Q: The target is a polymerase nucleotidyl transferase domain-containing protein from Pseudomonadota: MVVHVQNRASNRVPGIDPATRESVRRFLERIGADFPVAKAILYGSRARGDHGQDSDADLAVVLDAPQGRLHPTMRAMAGIAYDVFRETGILLSPLPVWRDQWAHPERHANPSLLDNIRRDGLEI

The starting nanobody, numbered sequentially like the target, is: EVQLVESGGGLVQPGGSLRLSCAASGFTFSGYNMAWYRQAPGKGRELVAGIDTDGKTFYADSVKGRFTISRDNAKNTLYLQMNSLRPEDTAVYYCAAINFSPGAAELLRHWGQGTLVTVSS

Predicted complex (target, then binder):
């Protein structure tokens, strides 16, 4: 058994069940092969701690790149999320957010969503 | 309007079998991935089995080899054949339809009302 000193990471992500954490890990590993992921942020009901046990897990994926095409990117990420769902039973809802959108939420089509993610989200 | 109606639940002895059905309407059935979930008393809903639009299946470890999911696109019906039933399979079973829509429209999951399966001596 390799025992790493547990650091502050577990305290920064309260309320995330192990299955959701593993699902996010698998998802990020796979999309990282095709996308320049800067960070990932769990948001929505799971981040606020008011989700039902059957709620989907909303995941903002900040990409270190200029803004790309939203719908093709979302389709690619959704396909990978579904593959992870088949393995874990947790359905992730990925939302790509490009570098300039993350830095300047007012430029996004839904600025209040990005503001909520910044305020309430749990960085992974 | 998406409608999913489960049937086939009931009381069965351990080791017995049941076949659940889910009649679907209000959407193009063949275009949706479908799943069975269950919720035991005091627990959350858990995935039992799923079947994709291309017919690929997947199962929770706890039911592999005992349960078989299938679909009949001509009848807009999803099935779950449950064999070798155990008391721990007691739950309300729910049909789910999964719309694989990316983007701001989330991955949409639609639920039926459930059918109760009780496995008891």
């Amino acid at each position: 058994m390799v025992v790493h000193v547990q650091n502050r990471a577990s305290n920064r992500v309260p309320g995330i069940d192990p299955a959701t954490r593993e699902s996010v890990r698998r998802f990020l590993e796979r999309i990282g092969a095709d996308f320049p992921v800067a960070k990932a942020i769990l948001y929505g009901s799971r981040a606020r701690g008011d989700h039902g046990q059957d709620s989907d897990a909303d995941l903002a994926v900040v990409l270190d790149a200029p803004q790309g095409r939203l719908h093709p990117t979302m389709r690619a990420m959704a396909g990978i999320a579904y593959d992870v769902f088949r393995e874990t039973g947790i359905l992730l809802s990925p939302l790509p957010v490009w570098r300039d959108q993350w830095a300047h939420p007012e430029r996004h089509a839904n600025p209040s969503l990005l503001d909520n993610i910044r305020r309430d989200g749990l960085e992974i | 309007e998406v409608q999913l109606v489960e049937s086939g639940g009931g009381l069965v002895q351990p080791g017995g079998s049941l076949r659940l059905s889910c009649a679907a309407s209000g959407f193009t059935f063949s275009g949706y991935n479908m799943a069975w979930y269950r919720q035991a008393p005091g627990k959350g809903r858990e995935l039992v089995a799923g079947i994709d639009t291309d017919g690929k299946t997947f199962y929770a470890d706890s039911v592999k080899g005992r349960f078989t999911i299938s679909r009949d696109n001509a009848k807009n019906t999803l099935y779950l054949q449950m064999n070798s039933l155990r008391p721990e399979d007691t739950a309300v079973y729910y049909c789910a339809a999964i719309n694989f829509s990316p983007g701001a429209a989330e991955l949409l999951r639609h639920w039926g009302q459930g059918t109760l399966v009780t496995v008891s001596s």

A: Every structure and binding verdict here comes from a prediction, not a measurement.

Q: Is N33D together with P102L a favourable change for binding?

A: The binder's Asn33, in CDR1, hydrogen-bonds to target Tyr82 and rests against it, while Pro102, in CDR3, only grazes target Arg75. The pair is predicted to be strongly unfavourable, so the start remains the running best. The mutant has no reliable bound model, and this result alone cannot assign the blame.

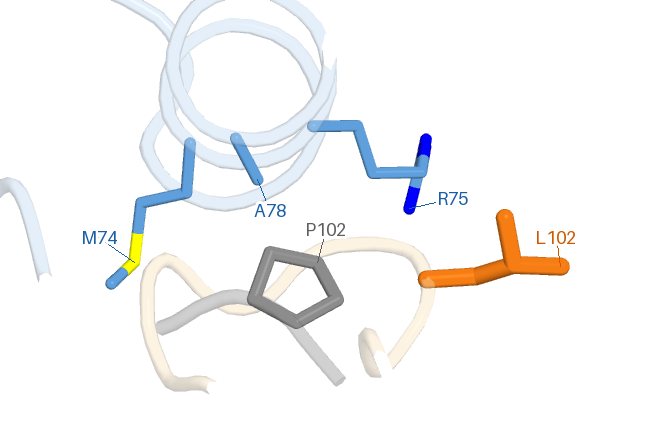
P102L is laid onto the earlier pose near target Met74, Arg75 and Ala78, with the old side chain gray, the new one orange and target residues blue. Each close-up shows one of several predicted models, with close polar atoms joined by dashes; the text counts only contacts that most of the models share.

Q: Should N33D alone go into an affinity-maturation round?

A: It replaces the amide bonded to target Tyr82 with a carboxylate. No, it seems to undermine predicted binding severely. Again no dependable pose emerges, so N33D is enough to explain the previous loss. Aspartate is about the size of asparagine, which points to the added charge or the missing hydrogen-bond donor.

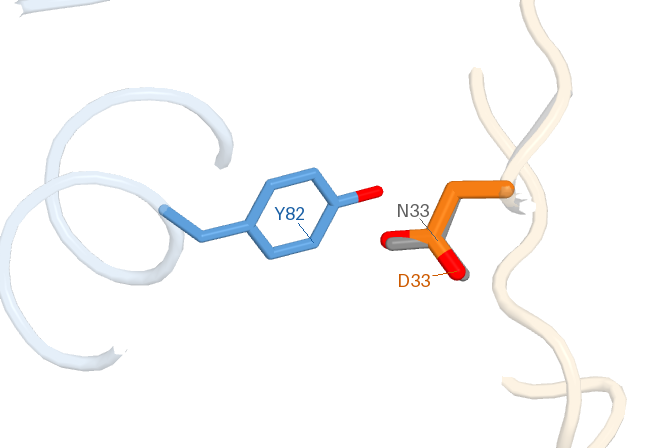
N33D is laid onto the earlier pose beside target Tyr82.

Q: If N33M were the only difference from the running best, would binding remain the same?

A: Here the polar partner of target Tyr82 becomes longer and nonpolar. No, predicted binding decreases sharply, and the nanobody cannot be placed with confidence. Methionine is uncharged, so this position probably cares about size or hydrogen bonding.

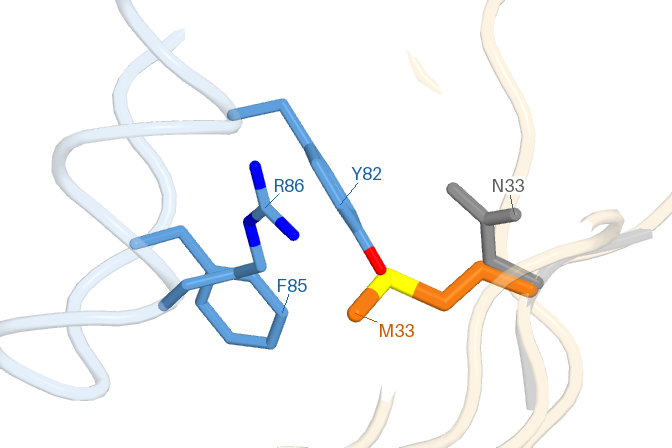
N33M is laid onto the earlier pose near target Tyr82, Phe85 and Arg86.

Q: Would ordering L107F give me a better binder than I have now?

A: Leu107, in CDR3, lies against target Leu91. Yes, a far better binder is predicted, and it becomes the running best. Phe107 keeps that contact, reaches target Ala78 and Tyr82, and hydrogen-bonds through its backbone to target Ser93. The binder's Arg109 gains a bond to the backbone of target Ser55, while its Phe100 loses target Gly79 and Tyr82. The ring probably fills a hydrophobic hollow that leucine leaves partly empty.

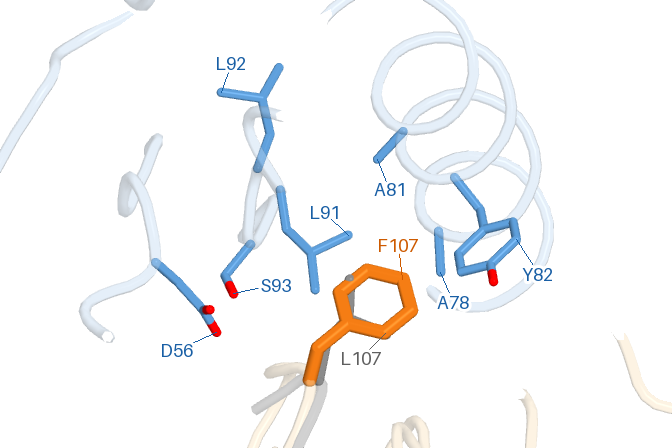
L107F is shown with target Ala78, Tyr82, Leu91 and Ser93.

Q: If the running best acquires N33Y, which way does binding move?

A: The binder's Asn33 still touches and hydrogen-bonds to target Tyr82. Predicted binding moves steeply downward, with no trustworthy pose. Tyrosine can form hydrogen bonds, but its ring is probably too bulky to stand in for the small amide.

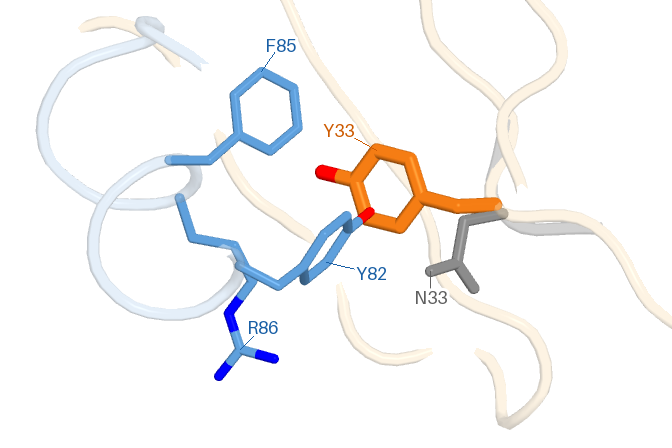
N33Y is laid onto the earlier pose near target Tyr82, Phe85 and Arg86.

Q: Does F107W weaken or strengthen binding?

A: The binder's Phe107 sits against target Ala78, Tyr82 and Leu91, with a backbone bond to Ser93. Modelled binding holds about steady, so phenylalanine stays. Tryptophan keeps that packing, extends it to target Asp56 and Ser93, and bonds to Asp56 and the Leu92 backbone. Binder residues 100 and 102 also gain contacts. However, Asn33 loses its bond to target Tyr82, and framework Tyr37 and Leu47 lose target Phe85 and Gly89, respectively. The gains and losses plausibly cancel.

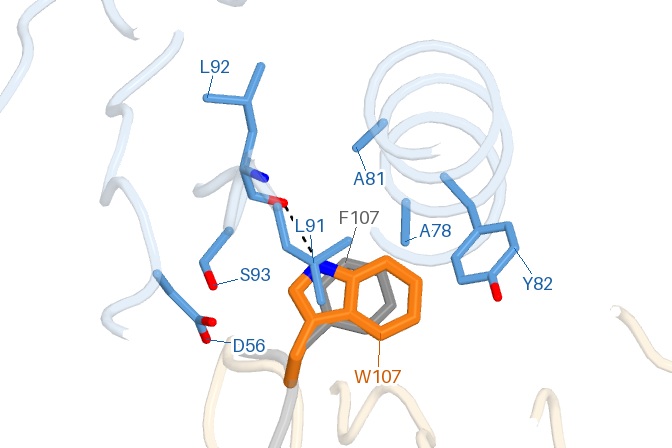
F107W is shown with target Asp56, Ala78, Tyr82, Leu91, Leu92 and Ser93.

Q: Could you say whether F58E is a favourable change?

A: Phe58, in CDR2, leans on target Phe85 and Arg86. The substitution is predicted to be highly unfavourable and gives no reliable complex. Glutamate could in principle pair with the arginine, but that apparently cannot replace an aromatic face against this helix.

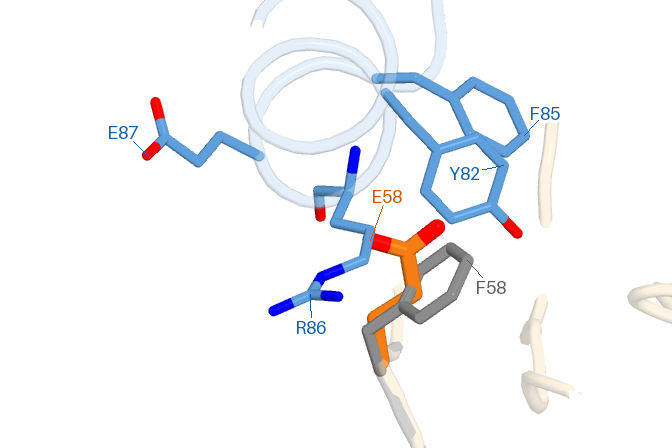
F58E is laid onto the earlier pose near target Phe85, Arg86 and Glu87.

Q: Should K56S and P102I go into the maturation round together?

A: Lys56, in CDR2, touches target Arg86, putting two positive charges close together, and the binder's Pro102 now just brushes target His71 and Met74. Yes, the pair seems to boost predicted binding, and both are carried forward. Ile102 settles against target His71, Met74 and Arg75, while Ser56 hardly reaches target Arg86. The binder's Arg109 loses its bond to target Ser55. Added packing, reduced repulsion or both could explain the gain.

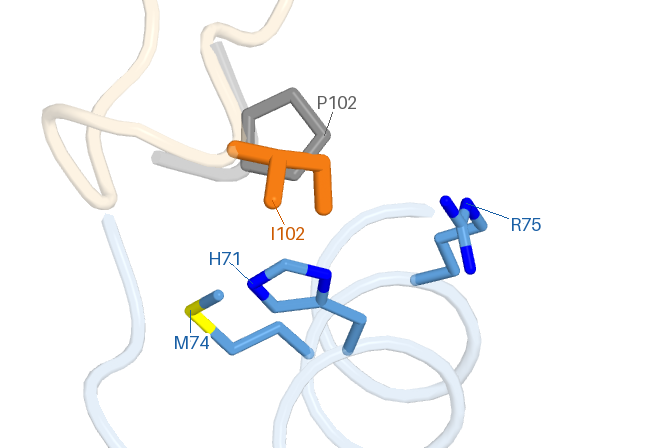
P102I is shown with target His71, Met74 and Arg75.

Q: If D52E and E106D were the only differences from the running best, would binding stay the same?

A: Asp52, in CDR2, touches and hydrogen-bonds to target Tyr82 and forms a salt bridge with Arg86. Glu106, in CDR3, sits near the like-charged target Asp56 and Asp58. No, binding is expected to decrease. Glu52 keeps the packing and salt bridge but loses the hydrogen bond. Asp106 bonds to target Ser93 yet still faces both acids, and the binder's Arg109 regains target Ser55. The lost Tyr82 bond is a plausible cause, though neither substitution is isolated.

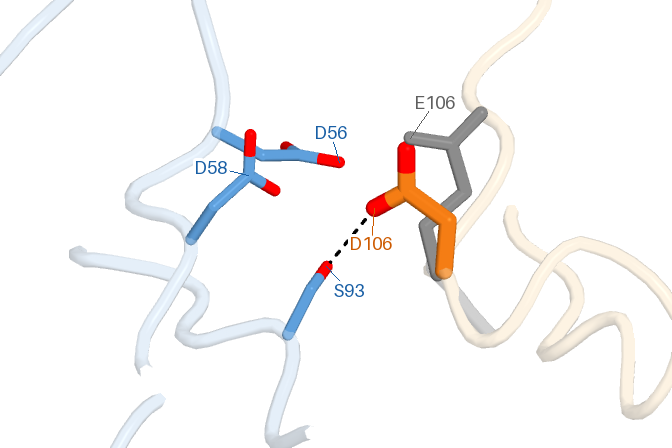
E106D is shown with target Asp56, Asp58 and Ser93.

Q: Would ordering S101D get me a better binder?

A: Ser101, in CDR3, makes no lasting contact with the target. No, the prediction is an equivalent binder, so serine stays. Aspartate finds no steady partner either, which probably explains the indifference.

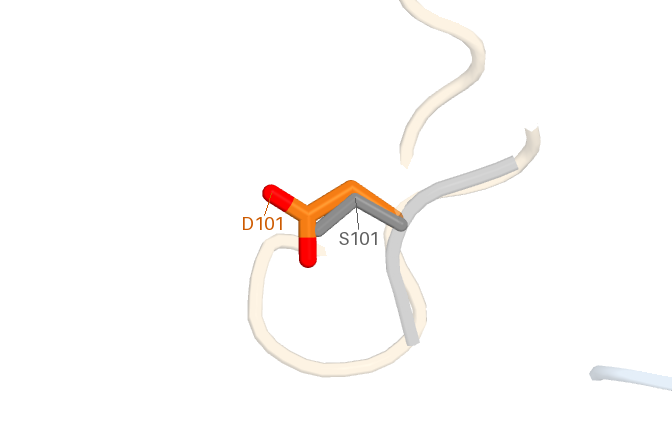
S101D is shown with no target residue close enough to draw.

Q: Suppose the running best acquires D52N. Where does binding go?

A: The binder's Asp52 engages both target Tyr82 and Arg86. Predicted binding stays roughly flat, and aspartate is retained. Asparagine gives up the salt bridge but still touches and hydrogen-bonds to Tyr82. This suggests that the tyrosine contact matters more here than the charge pair.

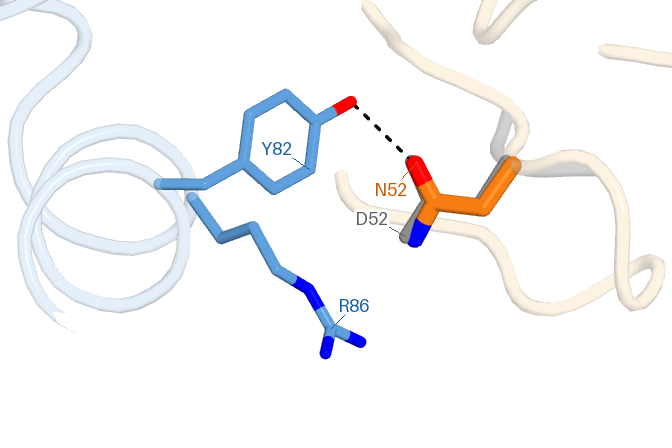
D52N is shown with target Tyr82 and Arg86.

Q: Does N33Y weaken or strengthen binding now that Ser56 and Ile102 are in the binder?

A: Asn33 has the same packing and hydrogen bond with target Tyr82 as before. The substitution greatly weakens predicted binding, again leaving no credible pose. The changes elsewhere apparently do nothing to accommodate a ring here.

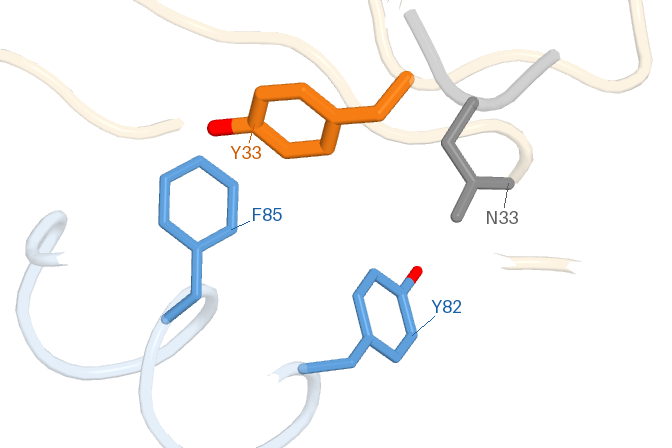
N33Y is shown with target Tyr82 and Phe85.

Q: Is E106R favourable for binding the target?

A: The binder's Glu106 holds a negative charge close to target Asp56 and Asp58. Yes, the change is predicted to be favourable, and this mutant becomes the running best. Arg106 forms salt bridges with target Asp54 and Asp58, although framework Trp111 loses its contact with that Asp54. Reversing the charge likely turns repulsion into attraction, which the earlier aspartate could not do.

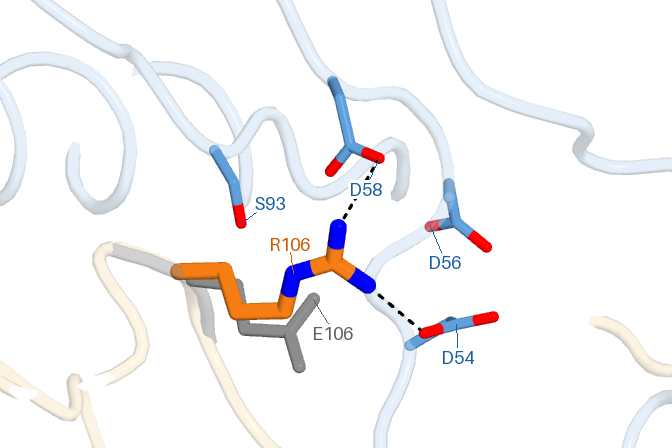
E106R is shown with target Asp54, Asp56 and Asp58.

Q: Do F100E and F107I together belong in the maturation round?

A: In CDR3, Phe100 covers target Met74 and Ala78, while Phe107 contacts target Ala78, Tyr82 and the strand from Leu91 to Ser93. No, the pair seems to undermine computed binding badly, and no convincing pose results. Removing both rings and putting a charge on a nonpolar surface probably disrupts the central packing, but the two effects cannot be separated.

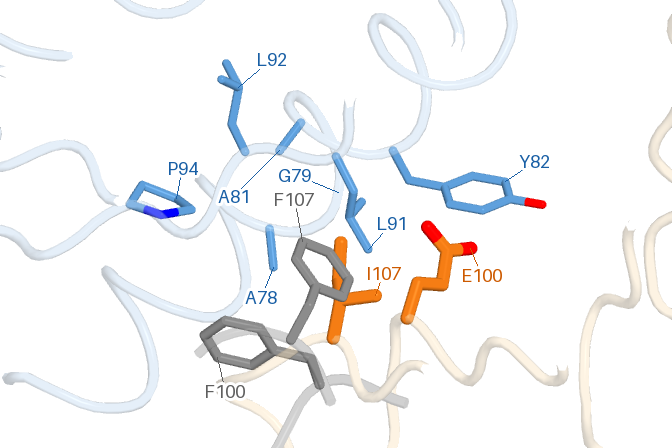
F107I and F100E are shown with target Ala78, Tyr82, Leu91 and Pro94.

Q: With A105I and L108Q as the only differences, would binding remain the same?

A: Also in CDR3, Ala105 skims target Met74, Pro94 and Leu95, and Leu108 rests on target Gln53. No, modelled binding decreases. Ile105 makes fuller contact with target Met74 and Leu95, but Gln108 has no steady partner. The loss at 108 may outweigh the new packing, or isoleucine may carry its own cost.

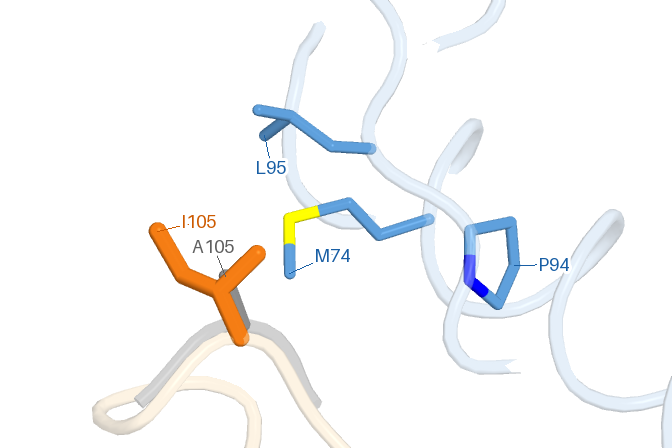
A105I is shown with target Met74, Pro94 and Leu95.

Q: Would ordering F58Y with F107I give me a better binder?

A: The binder's Phe58 lies on target Phe85 and Arg86, and its Phe107 spans the target's helix and strand around Tyr82 and Leu91. No, a far worse binder is predicted, with no dependable pose. F107I appears in two large losses, so its branched, nonaromatic side chain is suspect, but the added hydroxyl at 58 could also contribute.

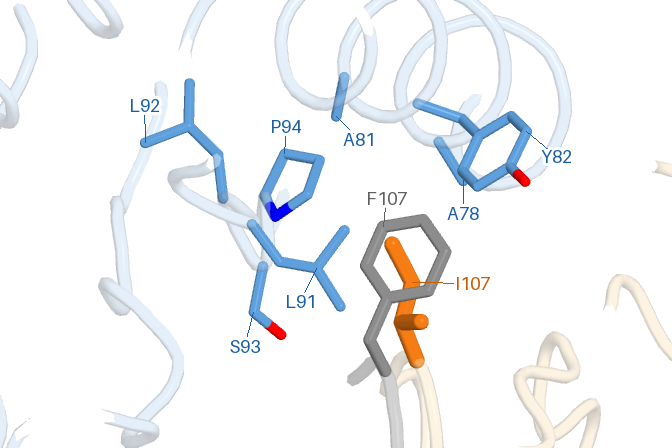
F107I is shown with target Ala78, Tyr82, Leu91, Leu92 and Ser93.

Q: If the running best takes F107L alone, which direction does binding move?

A: This returns the binder's ring, which touches target Ala78, Tyr82 and Leu91 to Ser93, to the starting residue. Predicted binding moves downward. Leucine keeps target Ala78, Tyr82 and Leu91 but loses Leu92 and Ser93, including the backbone bond. The binder's Ile98, Phe100 and Trp111 gain contacts, while its Ile102 comes away from target His71, Met74 and Arg75. The ring may therefore help position the whole loop.

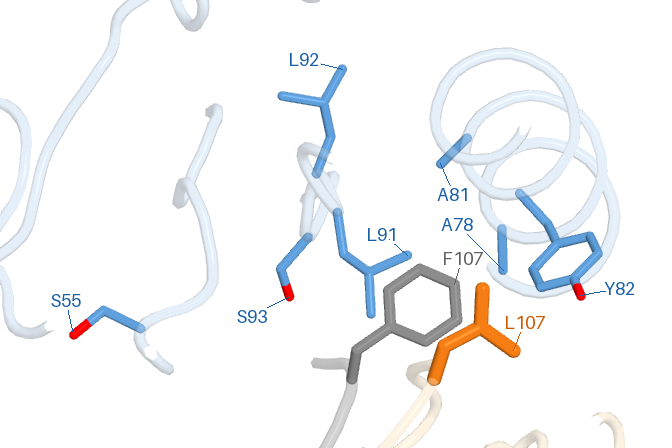
F107L is shown with target Ala78, Tyr82, Leu91, Leu92 and Ser93.

Q: Does I98L weaken or strengthen binding?

A: Ile98, early in CDR3, sits against target Phe85. The substitution weakens predicted binding, so isoleucine stays. Leucine touches the same residue, and the contacts do not explain the difference.

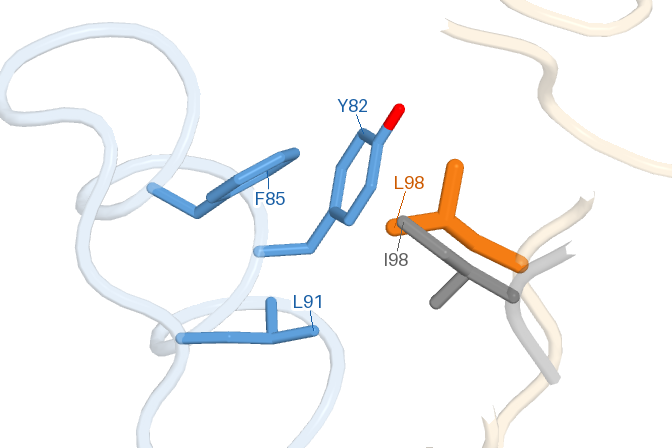
I98L is shown with target Tyr82, Phe85 and Leu91.

Q: Which design is best overall?

A: The one carrying K56S, P102I, E106R and L107F. It has a confidently modelled interface and is predicted to bind far better than the start: EVQLVESGGGLVQPGGSLRLSCAASGFTFSGYNMAWYRQAPGKGRELVAGIDTDGSTFYADSVKGRFTISRDNAKNTLYLQMNSLRPEDTAVYYCAAINFSIGAARFLRHWGQGTLVTVSS

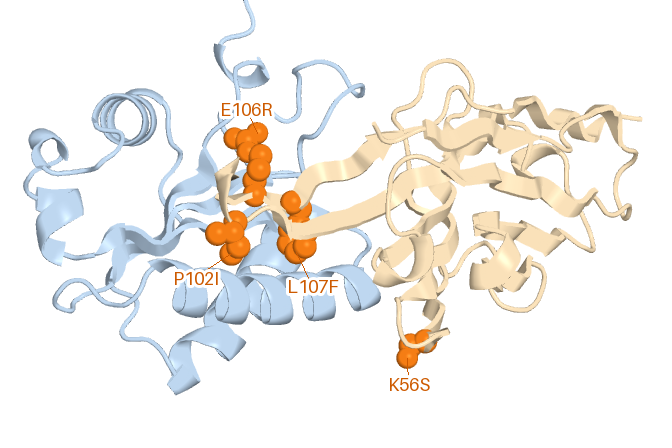
The whole complex shows the target in pale blue, the binder in pale orange and the side chains that differ from the start as orange spheres.

Q: What does this target want from a binder?

A: The predictions favour an aromatic residue at binder position 107, between the target helix bearing Ala78 and Tyr82 and the strand from Leu91 to Ser93. Phenylalanine suffices, and tryptophan does about as well. Along the target's helical surface, they favour hydrophobic binder residues: Phe58 and Ile98 against target Phe85, with Phe100 and Ile102 around target Met74. The support for those last two, and for Ser56 and Leu108, comes only from paired substitutions.

Target Tyr82 is best served by short hydrogen-bonding partners, asparagine at binder position 33 and aspartate or asparagine at 52. The target's acidic Asp54, Asp56 and Asp58 suit positive charge, supplied by the binder's Arg106 and Arg109.

The predictions argue against aspartate, methionine or tyrosine at binder position 33, glutamate at 58, an acid at 106, leucine at 98, and giving up the ring at 107.